# Substitutions in a minibinder against a TetR/AcrR family regulator

The target is a TetR/AcrR family transcriptional regulator from Aquificaceae.

Target sequence: MVMRTRDLILDEALKLFSEKGIKETTVRDIAKAVGITEGAIYRHFDSKDQIVYELFERYSSQLYELIEKALKKAKGREEQFKGVVMAFLDFAFKKPDAFRYMNIFHYLRGREVRKFKHIPFLLLKDLITGMHAEGVLKTEPEYALAVLTGTLERVFLYKNMGIIKGRKSEVKEKTAELLWKSLVECS

Starting binder sequence: MFPYDDPAIQRAIRRFFRALRRLRRDRRRGRDTRRSRRRLIRLMRFLSANGVGFPLYYVARYA

Co-folded model of the target and the binder:
């Protein structure tokens, strides 16, 4: 099936933004990568910022939906927690350019993240908050969130760098198990 | 991932990507990359010390 020109622009922009940076990528760069004129870009988008925001919206929503599906599928907190961890890492491993882009956007435009409808962090926060309310967590929810989100980011980074060895499926399962044991009271 | 708004970190990220572009250009043109590589690593270390981990990926890949 032939992709719409608009989707092709977004796909090439993602590659460029994740590879060389948002500010460092021009509309001309994107047009050249697609094989169209700058004018053709502007027929689909009002600005580079619109492209930047639509990319974040797209991939933030995709990750949100994967996490939400994992939550709805699970029976009980252990399955919910491990399912969420594995869904997060599955997204990151399958779409590393998108995940890197989301990290760059977060650090450069973090104030603007709250404006988006589908924010994966809020699903993680809701899960942790619920587990805390049920007395499942070993520690305060702020520490649990920091451990959860920090580990997910670092495991992705170290797997991409080759520091963490093993198959992606094994890494996802190991990470979920370690996080569960670290954050949840066993007695 | 809390909402994040730190101008110093934002400037350092922009400088990091500019240094990356310079390194890749120098490499493509067969030029000495030591200066651009040192700048890239310095910026990566600053960002890491401030909790920004993604620069490590680029340093490992391109430096």
């Amino acid at each position: 099936m032939v992709m719409r020109t608009r989707d092709l622009i977004l796909d090439e922009a993602l590659k460029l933004f994740s590879e060389k940076g948002i500010k460092e990528t021009t509309v001309r760069d994107i047009a050249k990568a697609v094989g169209i004129t700058e004018g053709a870009i502007y027929r689909h988008f009002d600005s580079k910022d619109q492209i930047v925001y639509e990319l974040f919206e797209r991939y933030s929503s995709q990750l949100y939906e994967l996490i939400e599906k994992a939550l709805k599928k699970a029976k009980g907190r252990e399955e919910q927690f491990k399912g969420v961890v594995m869904a997060f890492l599955d997204f990151a491993f399958k779409k590393p350019d998108a995940f890197r882009y989301m990290n760059i956007f977060h650090y450069l435009r973090g104030r603007e993240v709250r404006k988006f409808k589908h924010i994966p962090f809020l699903l993680l926060k809701d899960l942790i908050t619920g587990m805390h309310a049920e007395g499942v967590l070993k520690t305060e929810p702020e520490y649990a969130l920091a451990v959860l989100t920090g580990t997910l980011e670092r495991v992705f980074l170290y797997k991409n760098m080759g520091i963490i060895k093993g198959r992606k499926s094994e890494v996802k399962e190991k990470t979920a198990e370690l996080l569960w044991k670290s954050l949840v009271e066993c007695s | 991932m809390f909402p994040y708004d730190d101008p110093a970190i934002q400037r350092a990220i922009r400088r990091f990507f500019r240094a990356l572009r310079r390194l890749r250009r120098d490499r493509r043109r067969g030029r000495d990359t030591r200066r651009s590589r040192r700048r890239l690593i310095r910026l990566m270390r600053f960002l890491s010390a401030n909790g920004v981990g993604f620069p490590l990926y680029y340093v490992a890949r391109y430096a």

Every structure and binding outcome described here is computed, not measured.

## Step 1: Asp5Arg/Phe17Arg/Leu56Gly

Q: What does Asp5Arg/Phe17Arg/Leu56Gly do to the starting binder, our first parent?

A: It is predicted to be strongly deleterious, and the parent stays. In the parent, loop residue Asp5 forms a salt bridge with target Arg111, Phe17 in helix 1 rests on target Lys20, Gly21, Glu24 and Ile104, and Leu56 in helix 3 meets target Leu157 and Met161. The variant cannot be placed reliably. Charge repulsion and lost hydrophobic packing are both plausible causes.

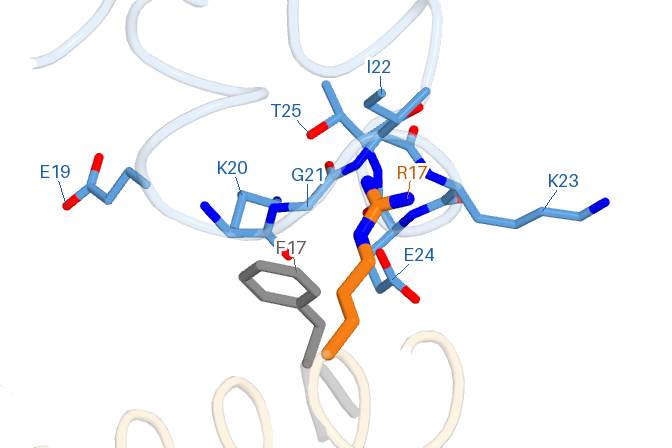
Phe17Arg overlaid on the parent's pose, with the old side chain gray, the new one orange, and target residues including Lys20, Gly21 and Glu24 blue. Here and below, any dashes link polar atoms that lie close in one sampled model; some don't hold up in repeat predictions, and the text doesn't count them.

## Step 2: Phe2Leu

Q: How does Phe2Leu, in the binder's N-terminal loop, fare?

A: The prediction is neutral, and it is not adopted. Leucine lies against target Phe121 as phenylalanine does, so the aromatic ring seems dispensable. Elsewhere, binder Tyr58 loses its packing against target Ser18.

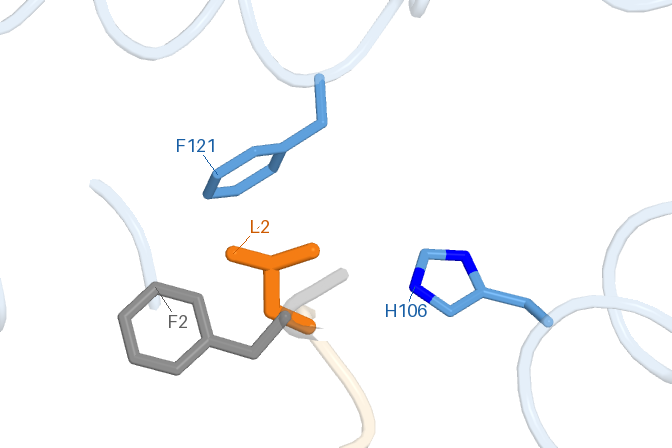
Phe2Leu beside target His106 and Phe121.

## Step 3: Phe2Glu/Leu20Met/Phe54Trp

Q: What should we expect from Phe2Glu/Leu20Met/Phe54Trp?

A: A strongly deleterious effect is predicted, with no dependable pose, so the parent stands. Binder Phe2 contacts target Phe121, Leu20 grazes target Glu19, and Phe54 sits on target Ile104 and Tyr107. Glutamate may suit an aromatic neighbor poorly, or tryptophan may be too bulky for its patch.

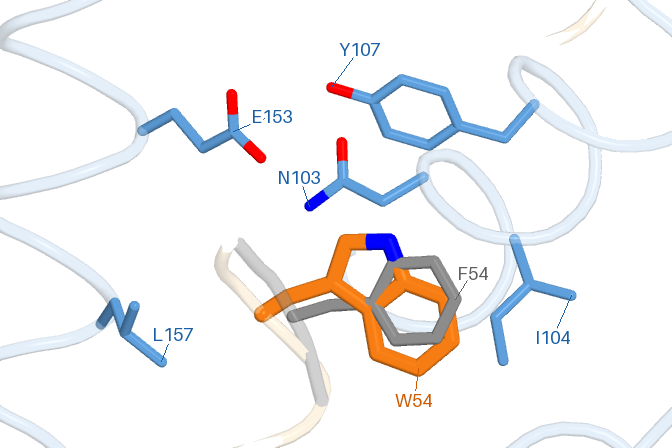
Phe54Trp overlaid on the parent's pose, near target Ile104 and Tyr107.

## Step 4: Tyr4Phe/Gln10Arg/Val52Tyr

Q: Where does Tyr4Phe/Gln10Arg/Val52Tyr take us?

A: This set is predicted to be strongly deleterious and is dropped. In the parent, Tyr4 and Val52 both touch target Tyr107, while Gln10 hydrogen-bonds to the backbone of target Leu108. The larger arginine and tyrosine could crowd this area, though the variant's placement is too uncertain to tell.

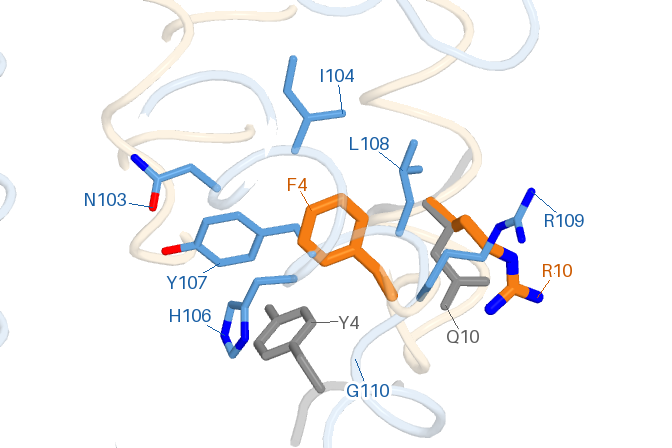
Tyr4Phe and Gln10Arg overlaid on the parent's pose, near target Tyr107 and Leu108.

## Step 5: Gly53Pro/Phe54Lys/Leu56Phe

Q: What happens when binder helix 3 receives Gly53Pro/Phe54Lys/Leu56Phe?

A: The computed effect is strongly deleterious, no credible complex emerges, and the parent remains. Binder Gly53 skims target Glu153, Arg154 and Leu157, while Phe54 and Leu56 supply hydrophobic packing. Proline could strain the helix, lysine brings charge toward target Ile104, and phenylalanine may fit poorly against target Leu157 and Met161.

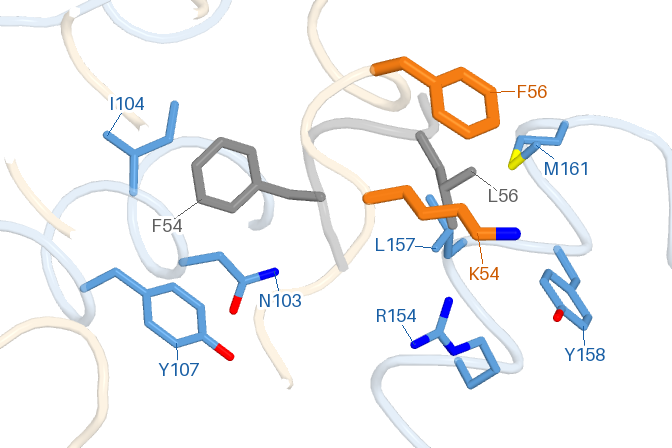
Leu56Phe and Phe54Lys overlaid on the parent's pose, near target Ile104, Tyr107, Leu157 and Met161.

## Step 6: Met1Ile/Leu20Tyr/Leu56Met

Q: How does Met1Ile/Leu20Tyr/Leu56Met compare with the parent?

A: It is predicted to be deleterious and is set aside. Binder Met1 and Leu20 only brush target Phe121 and Glu19, respectively, whereas Leu56 packs against target Leu157 and Met161. Flexible methionine may fill that spot less well, but without a reliable pose the cause stays open.

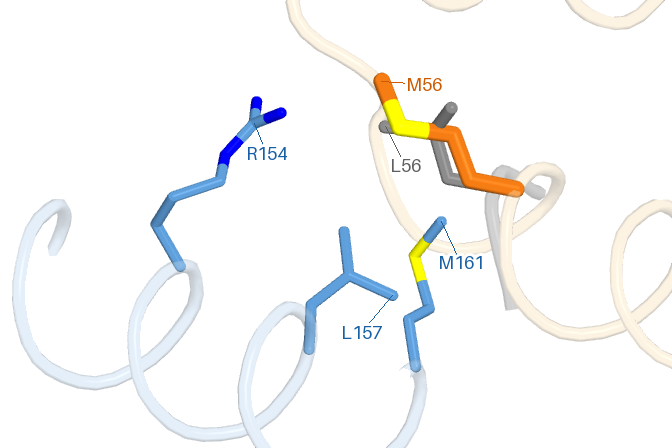
Leu56Met with target Arg154, Leu157 and Met161.

## Step 7: Arg14Asp

Q: What does the charge reversal Arg14Asp do in binder helix 1?

A: It is predicted to be beneficial, giving a new parent. Arginine lies against target Lys23, positive beside positive; aspartate keeps the contact and adds a salt bridge, which likely explains the gain. Binder Arg18 and Arg21 also engage target Glu24, while Phe17, Tyr58 and Ala60 give up some packing.

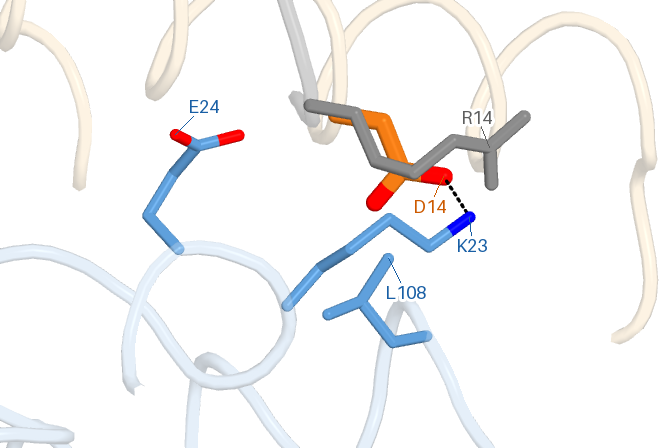
Arg14Asp with target Lys23, Glu24 and Leu108.

## Step 8: Pro3Phe/Asp5Phe/Ile13Val

Q: How does this parent respond to Pro3Phe/Asp5Phe/Ile13Val?

A: The trio is predicted to be strongly deleterious, with no trustworthy pose, and is discarded. Binder Pro3 only grazes target Gly110, but Asp5 pairs with target Arg111 and Ile13 rests on target Tyr107 and Leu108. Phenylalanine cannot form that salt bridge, which is one possible cause.

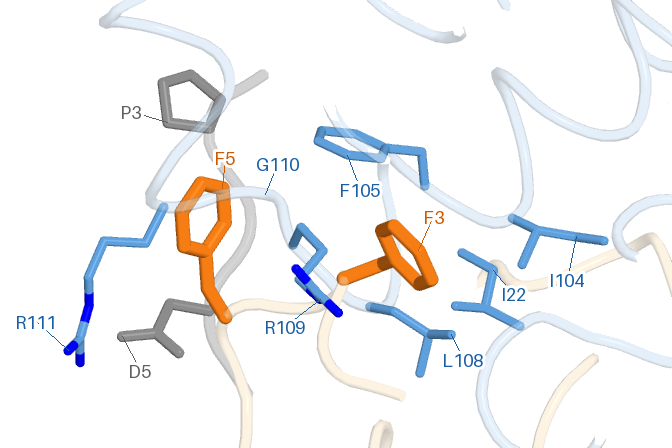
Asp5Phe and Pro3Phe overlaid on the parent's pose, near target Gly110 and Arg111.

## Step 9: Phe2Leu

Q: What does Phe2Leu do with binder Asp14 in place?

A: Again it is predicted to be neutral, and the parent is unchanged. Leucine keeps the contact with target Phe121, and a backbone hydrogen bond to target His106 disappears at no evident cost.

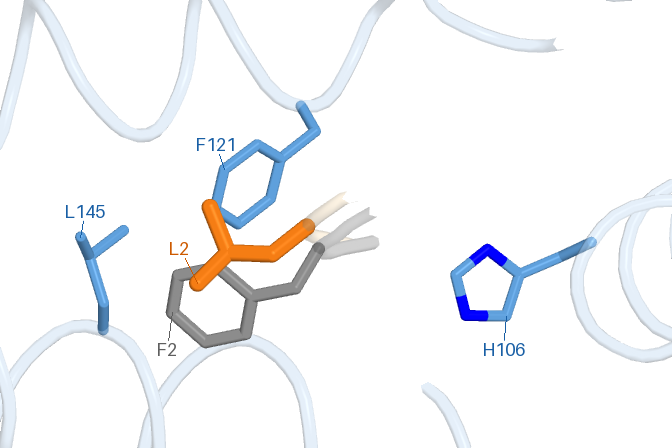
Phe2Leu with target His106, Phe121 and Leu145.

## Step 10: Arg18Lys

Q: Does Arg18Lys, in binder helix 1, make a difference?

A: Its predicted effect is neutral, so arginine stays. Arginine packs against target Glu24 and lysine hardly reaches it, suggesting that this contact is peripheral.

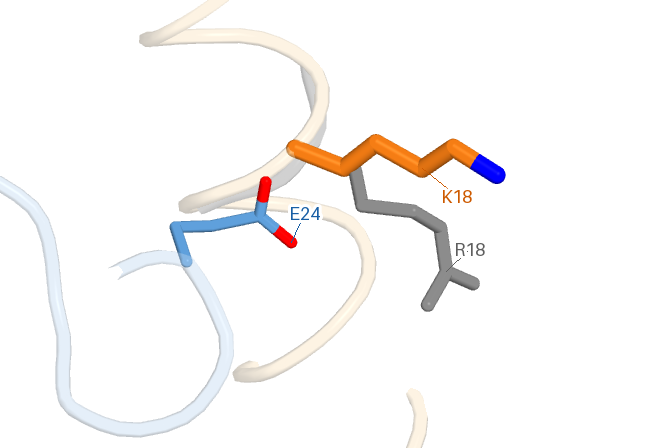
Arg18Lys beside target Glu24.

## Step 11: Tyr4Phe/Phe17Arg/Arg18Gln

Q: What comes of Tyr4Phe/Phe17Arg/Arg18Gln?

A: The prediction is strongly deleterious, and the variant, which finds no convincing placement, is dropped. Binder Tyr4, beside target Tyr107, loses its hydroxyl, and position 18 loses its charge beside target Glu24. Arginine replaces the ring lying on target Lys20, Gly21 and Ile104. Phe17Arg also appears in step 1, making it a suspect, though it is never tested alone.

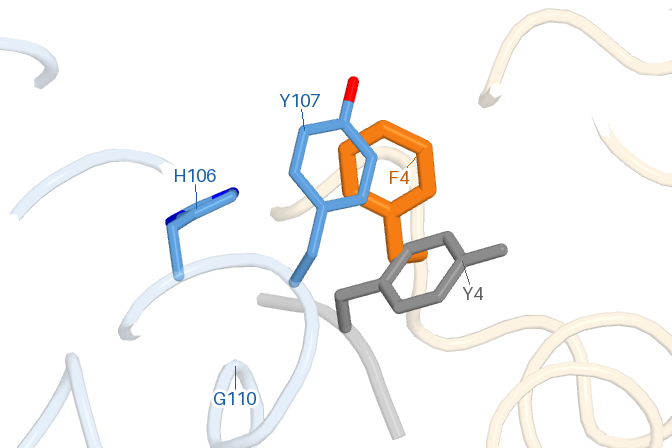
Tyr4Phe with target His106, Tyr107 and Gly110.

## Step 12: Asp14Arg/Leu23Phe/Arg45Lys

Q: Which way does Asp14Arg/Leu23Phe/Arg45Lys go?

A: It is predicted to be deleterious, so the parent holds. Binder positions 23 and 45 make no lasting target contact before or after. Arg14 again puts like charge near target Lys23, and the salt bridges to target Lys23 and Glu24 vanish, although binder Arg61 gains one with target Glu19. Together with step 7, this points to position 14.

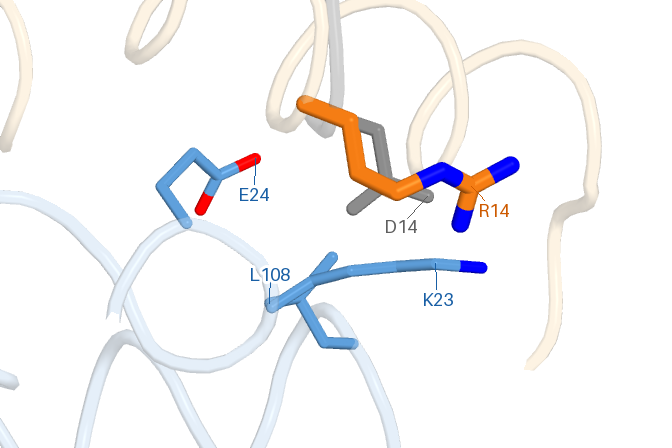
Asp14Arg with target Lys23, Glu24 and Leu108.

## Step 13: Gln10Leu

Q: What if Gln10Leu makes this helix 1 position of the binder hydrophobic?

A: This single substitution is predicted to be strongly deleterious and is rejected. Gln10 lies against target Leu108, yet leucine yields no reliable complex. Glutamine's polar tip or unbranched shape may matter. Its hydrogen bond to the target backbone appears in the starting design but not in this parent, so the contacts do not fully explain the loss.

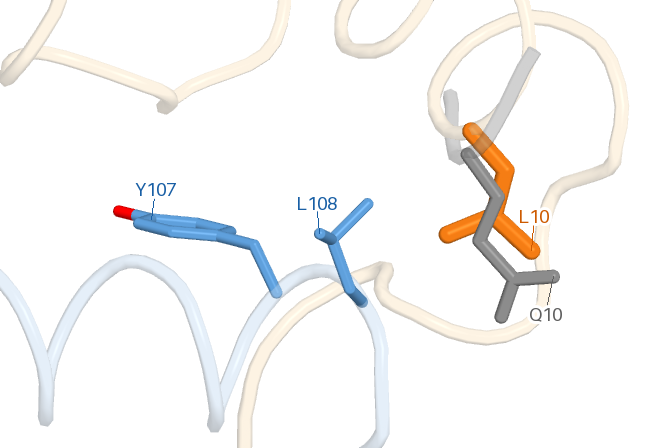
Gln10Leu with target Tyr107 and Leu108.

## Step 14: Pro3Thr/Gln10Tyr/Val52Leu

Q: How about Pro3Thr/Gln10Tyr/Val52Leu?

A: A strongly deleterious result is predicted, with an uncertain pose, and the parent stays. Binder Pro3 brushes target Gly110, Gln10 meets target Leu108, and Val52 meets target Tyr107. Given step 13, losing glutamine could suffice, though the larger leucine at 52 may contribute.

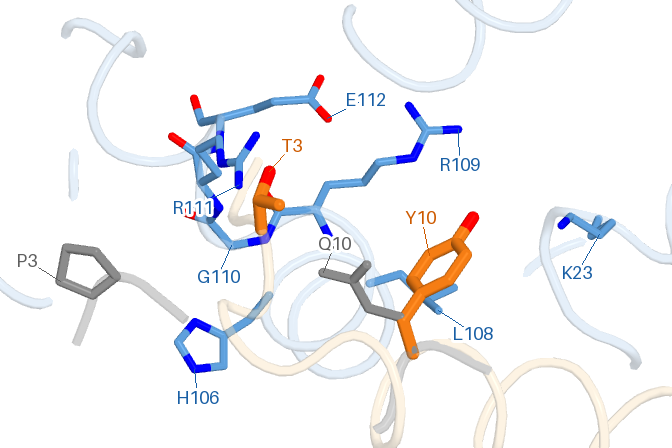
Gln10Tyr and Pro3Thr overlaid on the parent's pose, near target Leu108 and Gly110.

## Step 15: Arg24His/Phe54Leu/Tyr57Trp

Q: What follows from Arg24His/Phe54Leu/Tyr57Trp?

A: Together they are predicted to be strongly deleterious, and none is kept. In the parent, Arg24 forms a salt bridge with target Glu19, Phe54 covers target Ile104 and Tyr107, and Tyr57 lies on target Arg100 and Asn160. Shorter, mostly uncharged histidine would probably lose the bridge, and the other two alter packing shapes. The variant has no dependable pose to separate these effects.

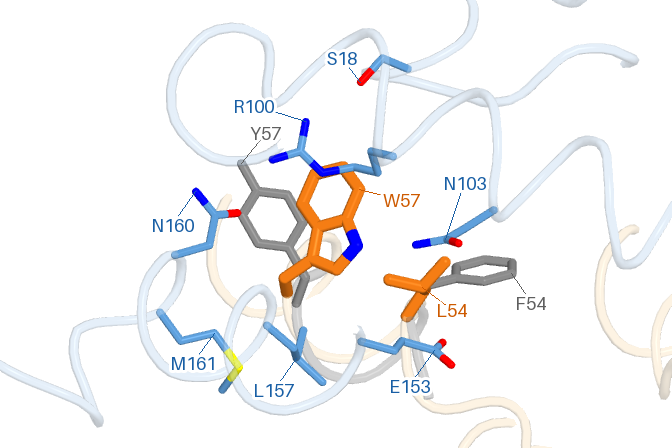
Tyr57Trp and Phe54Leu overlaid on the parent's pose, near target Arg100, Asn103 and Asn160.

## Step 16: Ile13Val

Q: What does Ile13Val do by itself?

A: It is predicted to be neutral, and isoleucine stays. The smaller valine keeps contact with target Leu108 but lets go of target Tyr107. Elsewhere, binder Pro3 reaches target Val113, and binder Arg21 trades its salt bridge with target Glu24 for packing. This tolerance suggests that the loss in step 8 involves one or both phenylalanines.

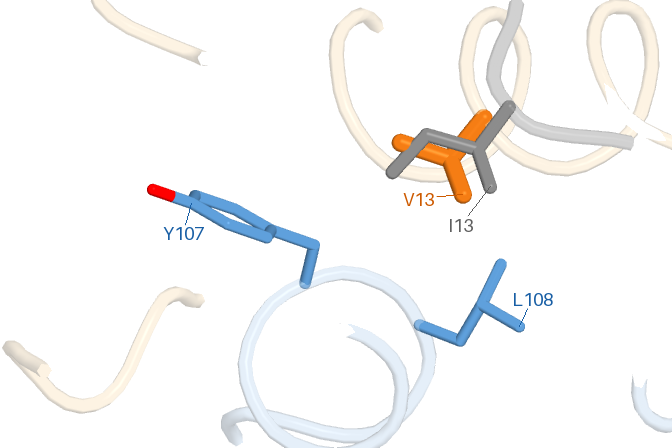
Ile13Val with target Tyr107 and Leu108.

## Step 17: Phe2Leu/Pro3Asp/Ser48Asp

Q: What should we expect from Phe2Leu/Pro3Asp/Ser48Asp?

A: The combination is predicted to be beneficial and becomes the parent. Binder Leu2 shifts from target Phe121 to Ile119 and Leu122. Asp3 replaces a glancing contact with a salt bridge to target Arg114. In binder helix 2, where serine has no steady partner, Asp48 pairs with target Arg154. Since Phe2Leu alone is neutral, the aspartates are the likelier contributors, though neither is isolated.

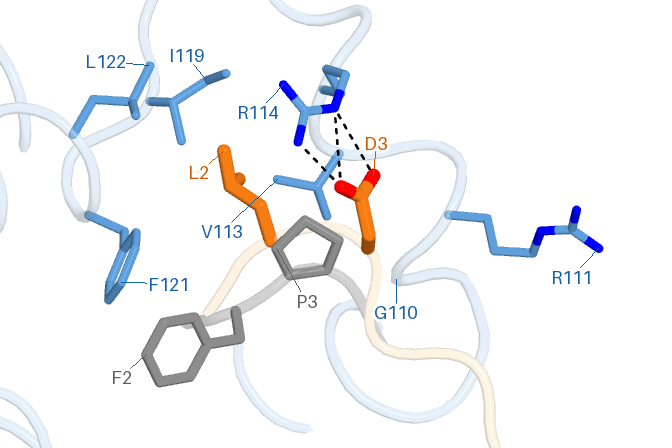
Phe2Leu and Pro3Asp with target Arg114, Ile119, Phe121 and Leu122.

## Step 18: Arg15Ala/Leu23Phe/Met44Ala

Q: How does Arg15Ala/Leu23Phe/Met44Ala fare?

A: A beneficial effect is predicted, and all three are carried forward. These positions in binder helices 1 and 2 make no steady target contact before or after, and binder Arg18 loses its packing against target Glu24. The contacts do not explain the gain; an effect on the binder's own fold or charge is possible.

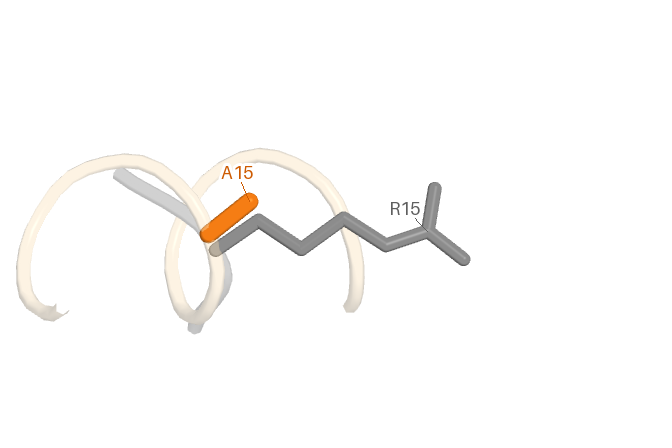
Arg15Ala, with no target residue near enough to be drawn.

## The resulting design

The best design comes from step 18 and carries Phe2Leu/Pro3Asp/Arg14Asp/Arg15Ala/Leu23Phe/Met44Ala/Ser48Asp. Relative to the start, this set is predicted to be strongly beneficial, and the interface is modelled with confidence.

Final binder sequence: MLDYDDPAIQRAIDAFFRALRRFRRDRRRGRDTRRSRRRLIRLARFLDANGVGFPLYYVARYA

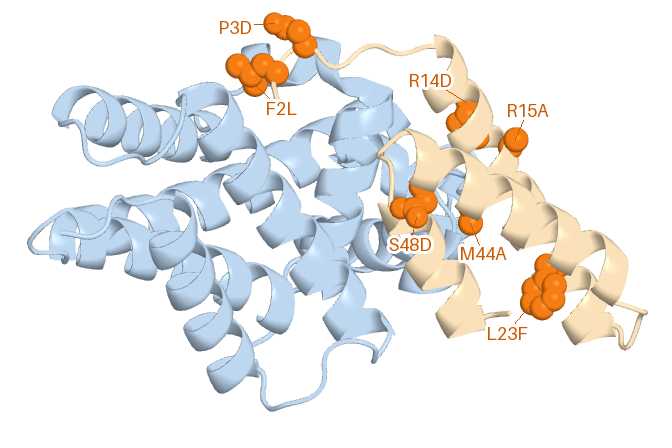
The whole final complex, with the target pale blue, the binder pale orange and side chains that differ from the start as orange spheres.

## What this target wants from a binder

The predictions favor acidic binder residues facing the target's basic ones. Asp14 opposite target Lys23 has the clearest support. Binder Asp3, Asp5 and Asp48 pair with target Arg114, Arg111 and Arg154, respectively, though they are tested only in combinations. Where the target is acidic, at Glu24 and Glu19, binder Arg21 and Arg24 supply the opposite charge.

These pairs surround a packed center. The favored designs keep binder Tyr4, Phe17, Val52 and Phe54 around target Ile104 and Tyr107, and glutamine at binder position 10 against target Leu108. In helix 3 they also keep Leu56 on target Met161, Tyr57 on target Arg100 and Asn160, and Tyr58 by target Ser18 and Glu19. Binder positions 2, 13 and 18 tolerate the conservative substitutions tried alone.

The predictions disfavor arginine at binder position 14 and leucine at 10. With less certainty, because the substitutions come in groups, they also argue against removing Asp5, putting charge at 17 or 54, or reshaping the packing face of helix 3.